Researcher: The target is an SbsA Ig-like domain-containing protein from an unclassified Candidatus Accumulibacter, possibly just one domain of it.

Target sequence: MRVDALHPAEQRVITFDFSDDLDASETLTGSISTDFATVMGVDPSPYISLNNGVATFGPGNKTVLLPIKSGLADRDYAITVACATTNPAKKLALVAHLPIREDS

Starting minibinder, 78 residues: SPPPRSGSPAFLREQRALALRLIREALASGRYRHIIIDPDDESEASRPVRVRSLAEAELALRNLKADRFWVLLQRKRN

Predicted starting complex, target first:
């Protein structure tokens, strides 16, 4: 999924919506895995993950809320969120593309 | 992760059947970039296996040594 560009000084909560991949009776559960990669520009140890927060479940437990800050101007990041579900065999992952830009 | 199941033969048969149904639906949907059988096992002998067909999934499950596993579904990028 593509996310609106973030200014390096901004903070935002990104919603990862898994509703389309869950049956009506299924929800997300367990630990939330997050991974950050730089896909455009140079940032080999992506700093973007750290807003003193952890990923949490949104209301209804079909979404993940990820607090984001920082990131270097003129980089694009791929943010991967993965989580188990109440289906005992099912685990889901979703990737967001986030550009960091100083121009508004 | 969900709590461990009892490990009974009936439980293992049900988990395998559930996984194959899930993989069949996931393949038919065309929504996923990767469909992976991901062992939940402390042993280093069990590794994640990407599957691209039901036949590959059946083989991977037959060769699976772990008592527990996940079907990991990763959405296509965009």
């Amino acid at each position: 999924m593509r996310v609106d560009a973030l200014h390096p000084a901004e903070q935002r909560v990104i919603t990862f919506d898994f509703s389309d991949d869950l049956d009506a009776s299924e929800t997300l559960t367990g630990s939330i895995s997050t991974d950050f990669a730089t896909v455009m520009g140079v940032d080999p140890s992506p700093y973007i993950s750290l807003n003193n927060g952890v990923a949490t479940f949104g209301p209804g437990n079909k979404t993940v809320l990820l607090p984001i800050k920082s990131g270097l101007a003129d980089r694009d990041y791929a943010i991967t969120v993965a989580c188990a579900t109440t289906n005992p065999a099912k685990k889901l992952a979703l990737v967001a593309h986030l550009p960091i830009r100083e121009d508004s | 992760s969900p709590p461990p199941r009892s490990g009974s033969p009936a439980f293992l048969r049900e988990q395998r059947a559930l996984a194959l149904r899930l993989i069949r639906e996931a393949l038919a949907s065309g929504r996923y970039r990767h469909i992976i059988i991901d062992p939940d096992d402390e042993s280093e002998a069990s590794r994640p296996v990407r599957v691209r067909s039901l036949a590959e999934a059946e083989l991977a499950l037959r060769n699976l040594k772990a008592d527990r596993f996940w079907v990991l579904l990763q959405r296509k990028r965009n």

Where do they meet?

Modeller: The binder's second strand lies alongside target residues Ala89 to Ala93, paired through backbone hydrogen bonds from binder Val71 and Leu73. The binder's first helix rests against target Pro88 and Lys90, while binder Arg31, Tyr32 and Arg75 gather around the target's acidic Asp21. All structures and outcomes here come from a structural model, so they are plausible predictions that no measurement has confirmed. Each mutant is built on and compared with the best design so far, called the template.

Researcher: What does L18A, in the first helix, do?

Modeller: Computed binding goes down, so the starting design remains the template. Binder Leu18 leans on Pro88 in a target loop, whereas alanine makes no lasting contact. Its methyl group is probably too short to reach the loop.

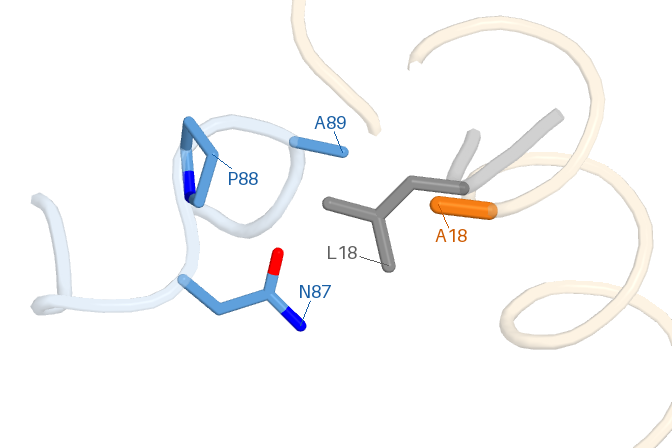
L18A beside target Asn87, Pro88 and Ala89, with the old side chain gray, the new one orange and target residues blue. In every panel, a dashed line is a polar contact in that particular model; the text goes by what most predictions agree on, which may be fewer bonds.

Researcher: And L73N, in the second strand?

Modeller: This mutant is far less likely to bind, by the model, and is dropped. Binder Leu73 makes backbone hydrogen bonds with target Lys91 and Ala93 and sits against Leu92. With asparagine, the binder cannot be placed reliably. Losing a hydrophobic side chain may unsettle the strand pairing, especially as asparagine is a poor strand former.

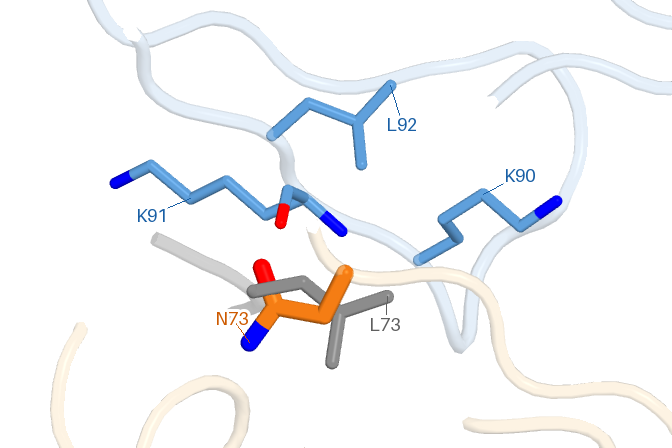
L73N with target Lys90, Lys91 and Leu92.

Researcher: What about its neighbour, with L72Q?

Modeller: Computed binding falls, and leucine stays. Binder Leu72 touches target Lys91 and Leu92, while glutamine touches Lys91 and Ala93. Elsewhere, binder Arg31 and Arg75 gain contacts with target Asp20, and Arg75 bonds to the backbone of target Asp17. These additions do not compensate, which suggests that nonpolar packing matters at position 72.

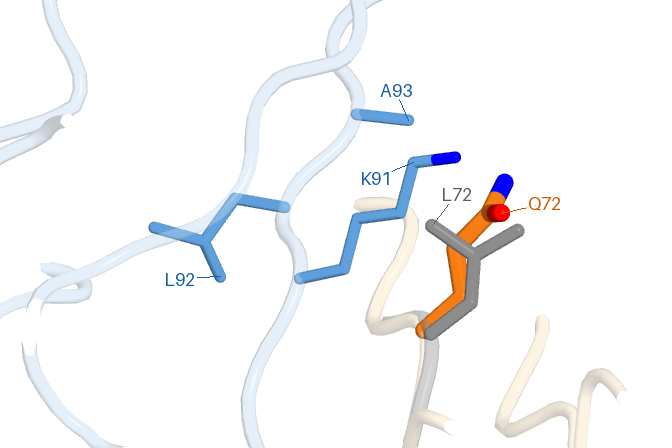
L72Q with target Lys91, Leu92 and Ala93.

Researcher: Back in the helix, how does L18K fare?

Modeller: It is much less likely to bind, by the model, so the template is unchanged. Where leucine gives a contact with target Pro88, lysine leaves no trustworthy arrangement of the complex. Lysine seems to suit this spot poorly in this template, but there are no contacts to show why.

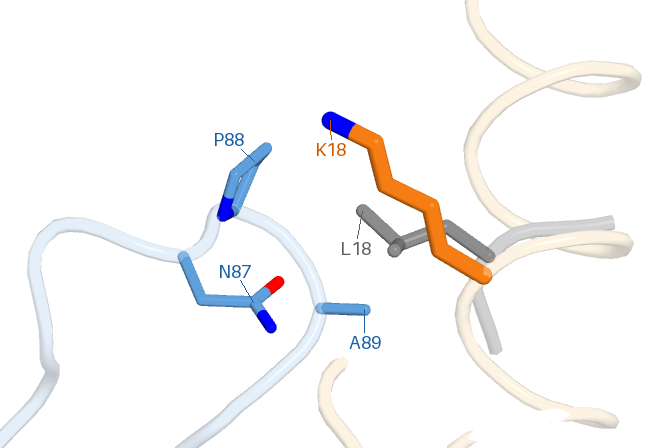
L18K with target Asn87, Pro88 and Ala89.

Researcher: What happens with K76V, further along the second strand?

Modeller: Computed binding goes up sharply, and this mutant becomes the template. Binder Lys76 has no stable contact with the target, and valine only grazes target Leu94 and Val95. Next door, however, binder Arg75 gains a hydrogen bond to the backbone of target Asp17 and a backbone pairing with Val95. Valine's branched side chain favors strand geometry, so it may work by holding this stretch in shape and extending the pairing.

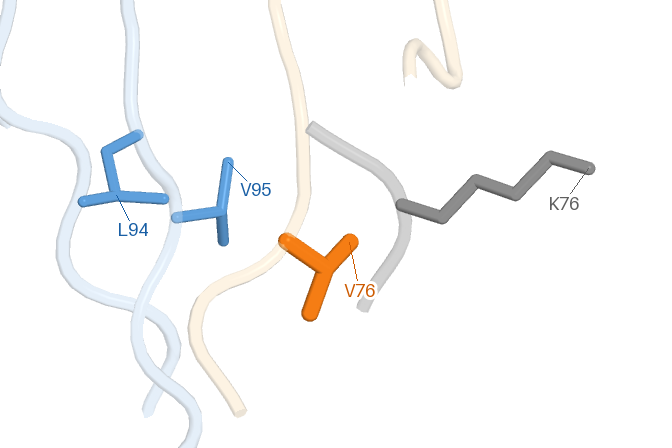
K76V with target Leu94 and Val95, the old binder overlaid on the new pose.

Researcher: On that template, what does L18E do?

Modeller: The mutant is more likely to bind, by the model, and Glu18 is carried forward with Val76. In place of leucine's contact with target Pro88, glutamate hydrogen-bonds to target Asn87 and lies against both Asn87 and Ala89. Binder Trp70 meanwhile loses touch with target Ala84 and Pro88. A carboxylate is a good hydrogen-bond acceptor, and it plausibly gives the helix a better fit against this loop.

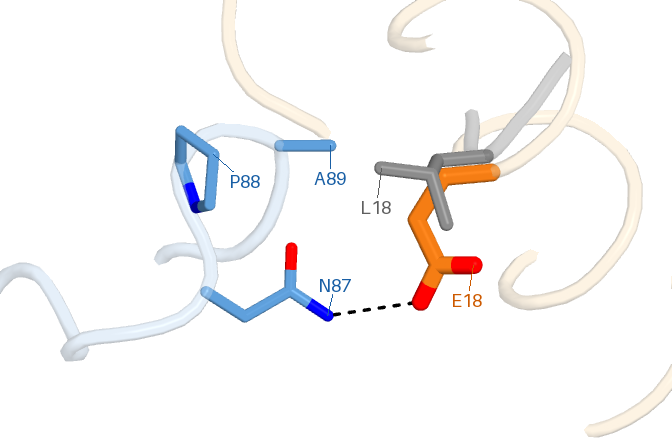
L18E with target Asn87, Pro88 and Ala89.

Researcher: And L22A, one helical turn along?

Modeller: Computed binding drops steeply, so Leu22 is retained. The leucine covers target Ala89 and Lys90, and alanine holds on to neither. Binder Glu18 also loses its contact with target Ala89, and binder Asp38 its salt bridge with target Lys91. New packing by binder Trp70 and Leu73 does not make up for this. Leucine's bulk probably helps seat the helix on the target.

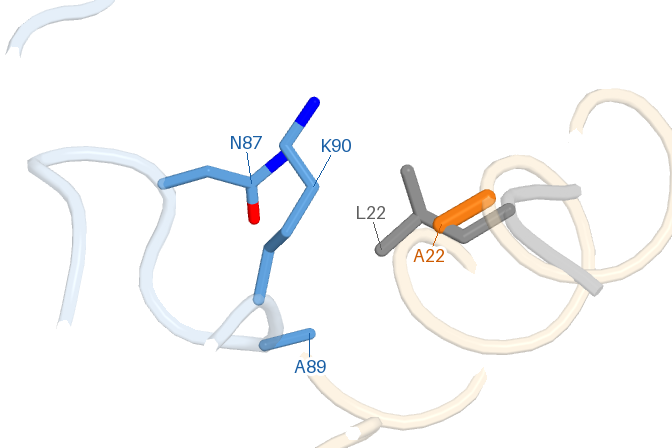
L22A with target Asn87, Ala89 and Lys90.

Researcher: D38R reverses a charge in the first strand. What follows?

Modeller: Computed binding is about the same, and the template keeps aspartate. Binder Asp38 forms a salt bridge with target Lys91, while arginine finds no steady partner on the target. That bridge appears dispensable, as can happen when water competes for charged groups at a surface.

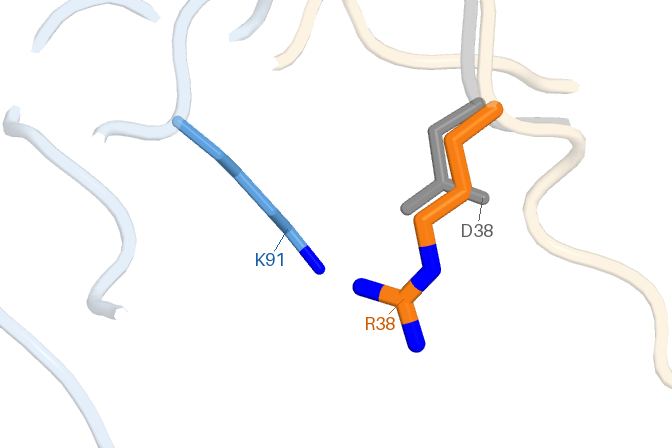
D38R with target Lys91.

Researcher: What about R77F, near the binder's C-terminus?

Modeller: By the model, it is about as likely to bind as the template, and it is not adopted. Binder Arg77 hydrogen-bonds to the backbone of target Thr15 and touches Leu94 and Ala96. Phenylalanine instead lies against target Met1, Phe16 and Ala96. Both keep the backbone pairing with target Val95, which may matter more than either side chain.

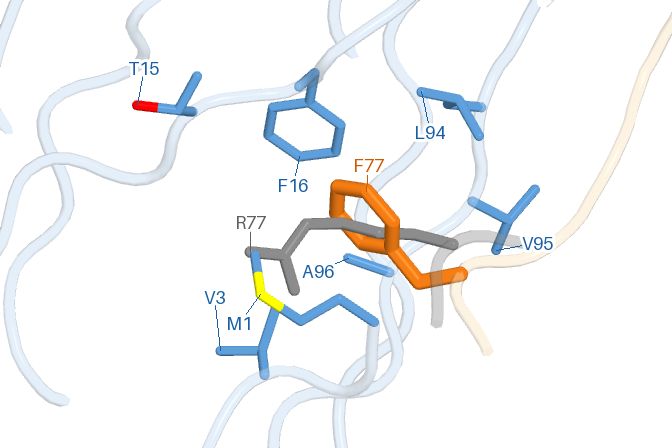
R77F with target residues including Met1, Thr15, Phe16, Leu94, Val95 and Ala96.

Researcher: And R33E, in the first strand?

Modeller: Computed binding hardly moves, so Arg33 stays. It only brushes target Val95, and glutamate makes no persistent contact. The position seems too peripheral for its charge to count for much.

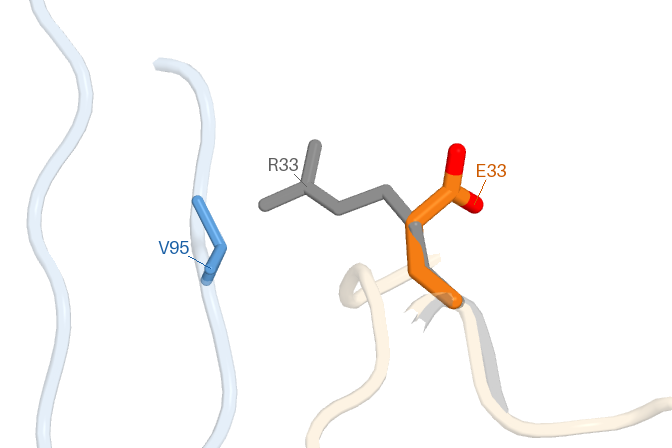
R33E with target Val95.

Researcher: How does the loop substitution R31K compare?

Modeller: It leaves computed binding essentially level, and the template stands. Like arginine, lysine hydrogen-bonds to the backbone of target Asp20 and forms a salt bridge with Asp21. Either long, positive side chain apparently serves this acidic patch.

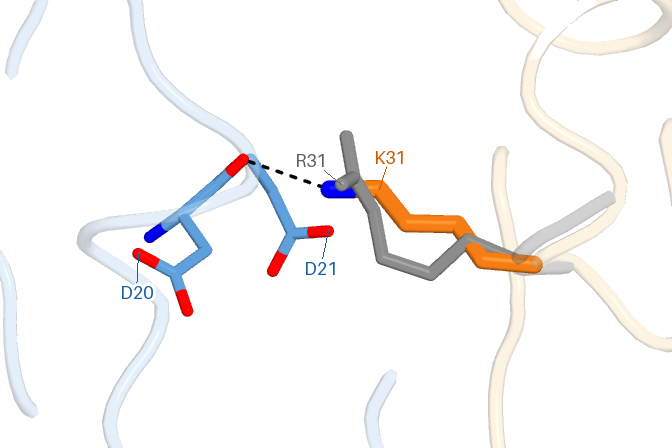
R31K with target Asp20 and Asp21.

Researcher: What does V76K do, putting the original lysine back?

Modeller: The mutant is far less likely to bind, by the model, so valine remains. The light touch on target Leu94 and Val95 disappears. Binder Arg75 and Arg77 both lose their backbone pairing with target Val95, and Arg75 loses its bond to the backbone of target Asp17. Binder Trp70 regains its contacts with target Ala84 and Pro88, without rescuing the result. This supports the idea that Val76 acts by positioning its neighbours.

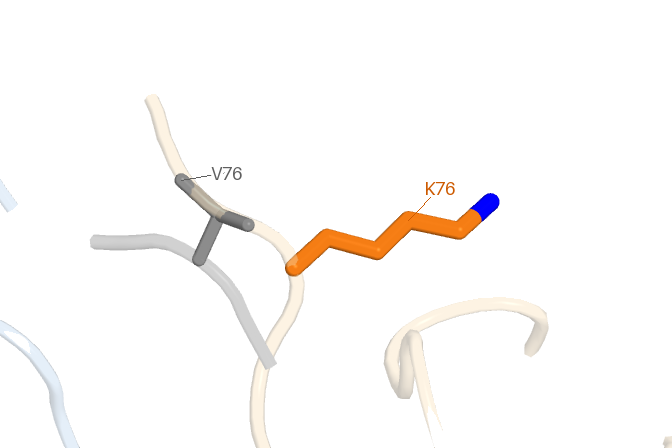
V76K with the old binder overlaid on the new pose and no target residue near enough to draw.

Researcher: And R31E, in the loop again?

Modeller: Computed binding goes down a long way, and Arg31 is kept. Glutamate holds neither the bond to the backbone of target Asp20 nor the salt bridge with Asp21. Along the strand, binder Gln74 loses target Val95, and binder Arg75 loses hydrogen bonds to target Asp17 and Ala93, though it gains one to Asp20. Since lysine is tolerated here, the likely cause is a negative charge facing two aspartates.

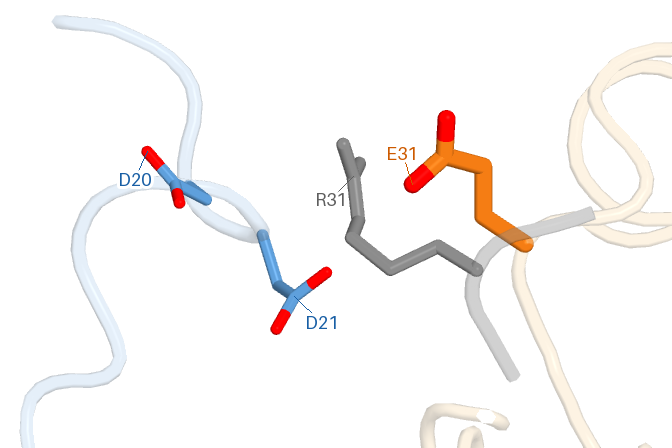
R31E with target Asp20 and Asp21.

Researcher: What comes of W70V, early in the second strand?

Modeller: Computed binding goes up, and Val70 joins Glu18 and Val76 in the template. Valine touches target Ala89 and Lys91, just as tryptophan does, and the salt bridge from binder Asp38 to target Lys91 is lost. The contacts do not explain the gain. A compact, strand-favoring residue may simply fit more easily than a large ring system.

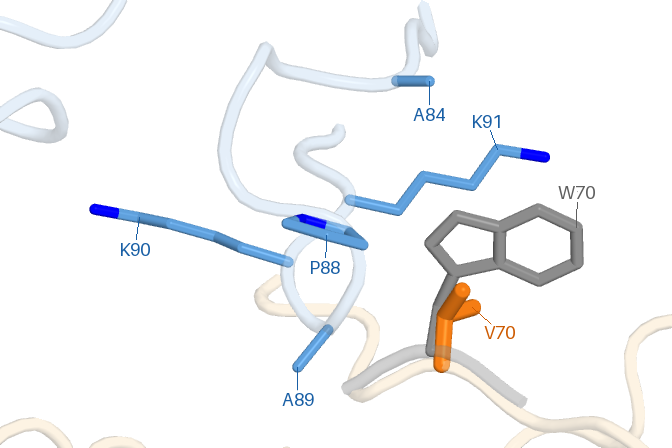
W70V with target Ala84, Pro88, Ala89, Lys90 and Lys91.

Researcher: What about R50P, in a binder loop?

Modeller: There is no real change in computed binding, and the substitution is left out. Neither residue has a steady contact with the target. Binder Arg31 picks up a hydrogen bond to the backbone of target Asp20, with no evident benefit.

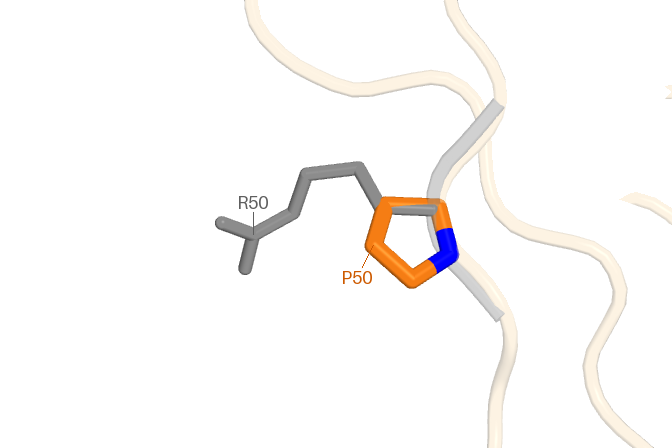
R50P, with no target residue near enough to draw.

Researcher: And R75Y, in the second strand?

Modeller: By the model, this mutant is much less likely to bind, and it is set aside. Binder Arg75 forms a salt bridge with target Asp21, bonds to the backbone of Asp17 and rests on Leu94. Tyrosine keeps the strand pairing and adds packing against target Phe18 and Ala93, but it loses the Asp17 bond and offers Asp21 a hydrogen bond in place of the salt bridge. Binder Arg77 gains salt bridges with target Asp20 and Asp21 while giving up its backbone pairing with Val95. One reading is that the acidic patch, deprived of one arginine, draws in another at the strand's expense.

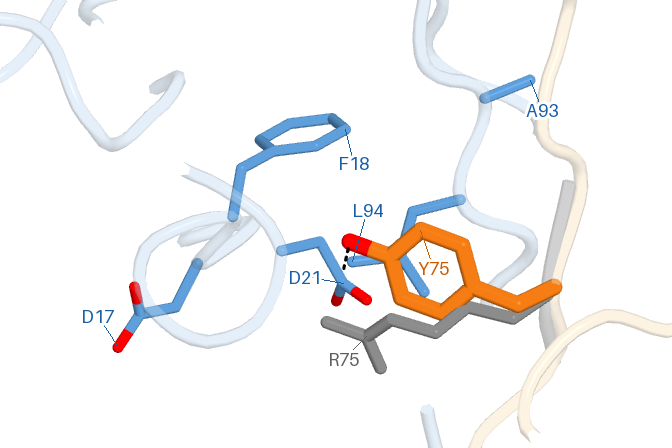
R75Y with target Asp17, Phe18, Asp21, Ala93 and Leu94.

Researcher: What does E18R do in the first helix?

Modeller: Computed binding holds roughly steady, so glutamate stays. Binder Glu18 bonds to target Asn87 and touches Ala89, whereas arginine lies against Pro88 and Ala89. Binder Gln15 gains a contact with target Pro88, while binder Leu22 and Val70 lose theirs with Ala89. A negative charge is evidently not required, and the two residues may be alternative ways of engaging the loop. Lysine's poor result comes from an earlier template, so it cannot be put down to charge alone.

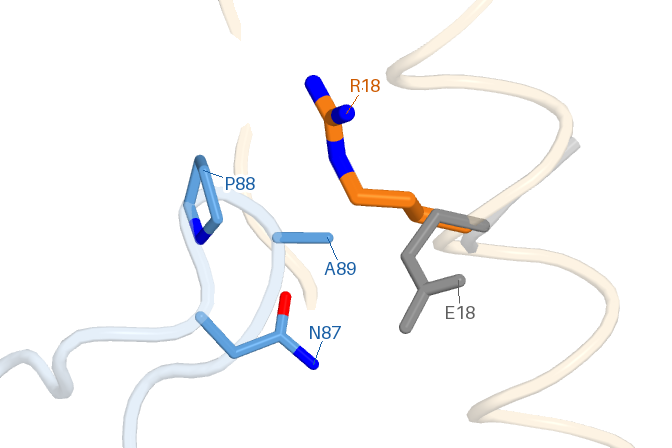
E18R with target Asn87, Pro88 and Ala89.

Researcher: Which design comes out best overall?

Modeller: The one carrying L18E, W70V and K76V. By the model, it is far more likely to bind than the starting design, and its interface is predicted with confidence.

Its sequence: SPPPRSGSPAFLREQRAEALRLIREALASGRYRHIIIDPDDESEASRPVRVRSLAEAELALRNLKADRFVVLLQRVRN

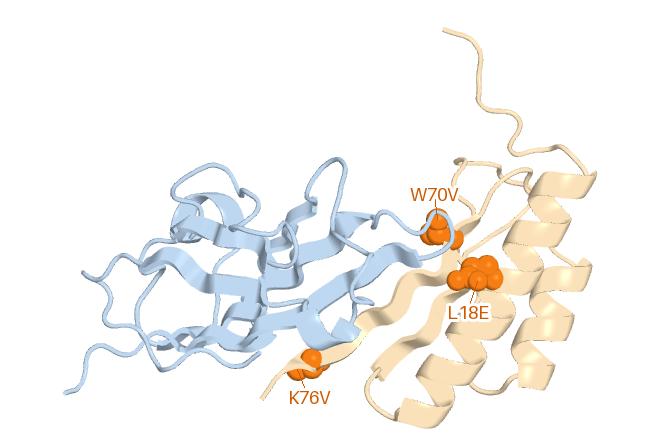
The whole final complex, with the target pale blue, the binder pale orange and the side chains changed by L18E, W70V and K76V as orange spheres.

Researcher: So what does this target want from a binder?

Modeller: The predictions favor a strand that pairs with target Ala89 through Val95, using the backbone of binder residues 71, 73, 75 and 77. Along it they favor leucine at 72 and 73, valine over tryptophan at 70, and valine over lysine at 76, even though that side chain scarcely meets the target.

Facing target Asp20 and Asp21, they favor positive charge: arginine or lysine at binder position 31 and arginine at 75. On the binder's helix, they favor leucine's bulk at 22 and a residue at 18 that engages the target's Asn87 to Ala89 loop, as glutamate and arginine do. Binder positions 33, 38, 50 and 77 each tolerate the one substitution tried.

The changes predicted to weaken binding are polar amides at 72 or 73, alanine at 18 or 22, an acid at 31, tyrosine at 75, lysine at 76 and, at least in the starting design, lysine at 18.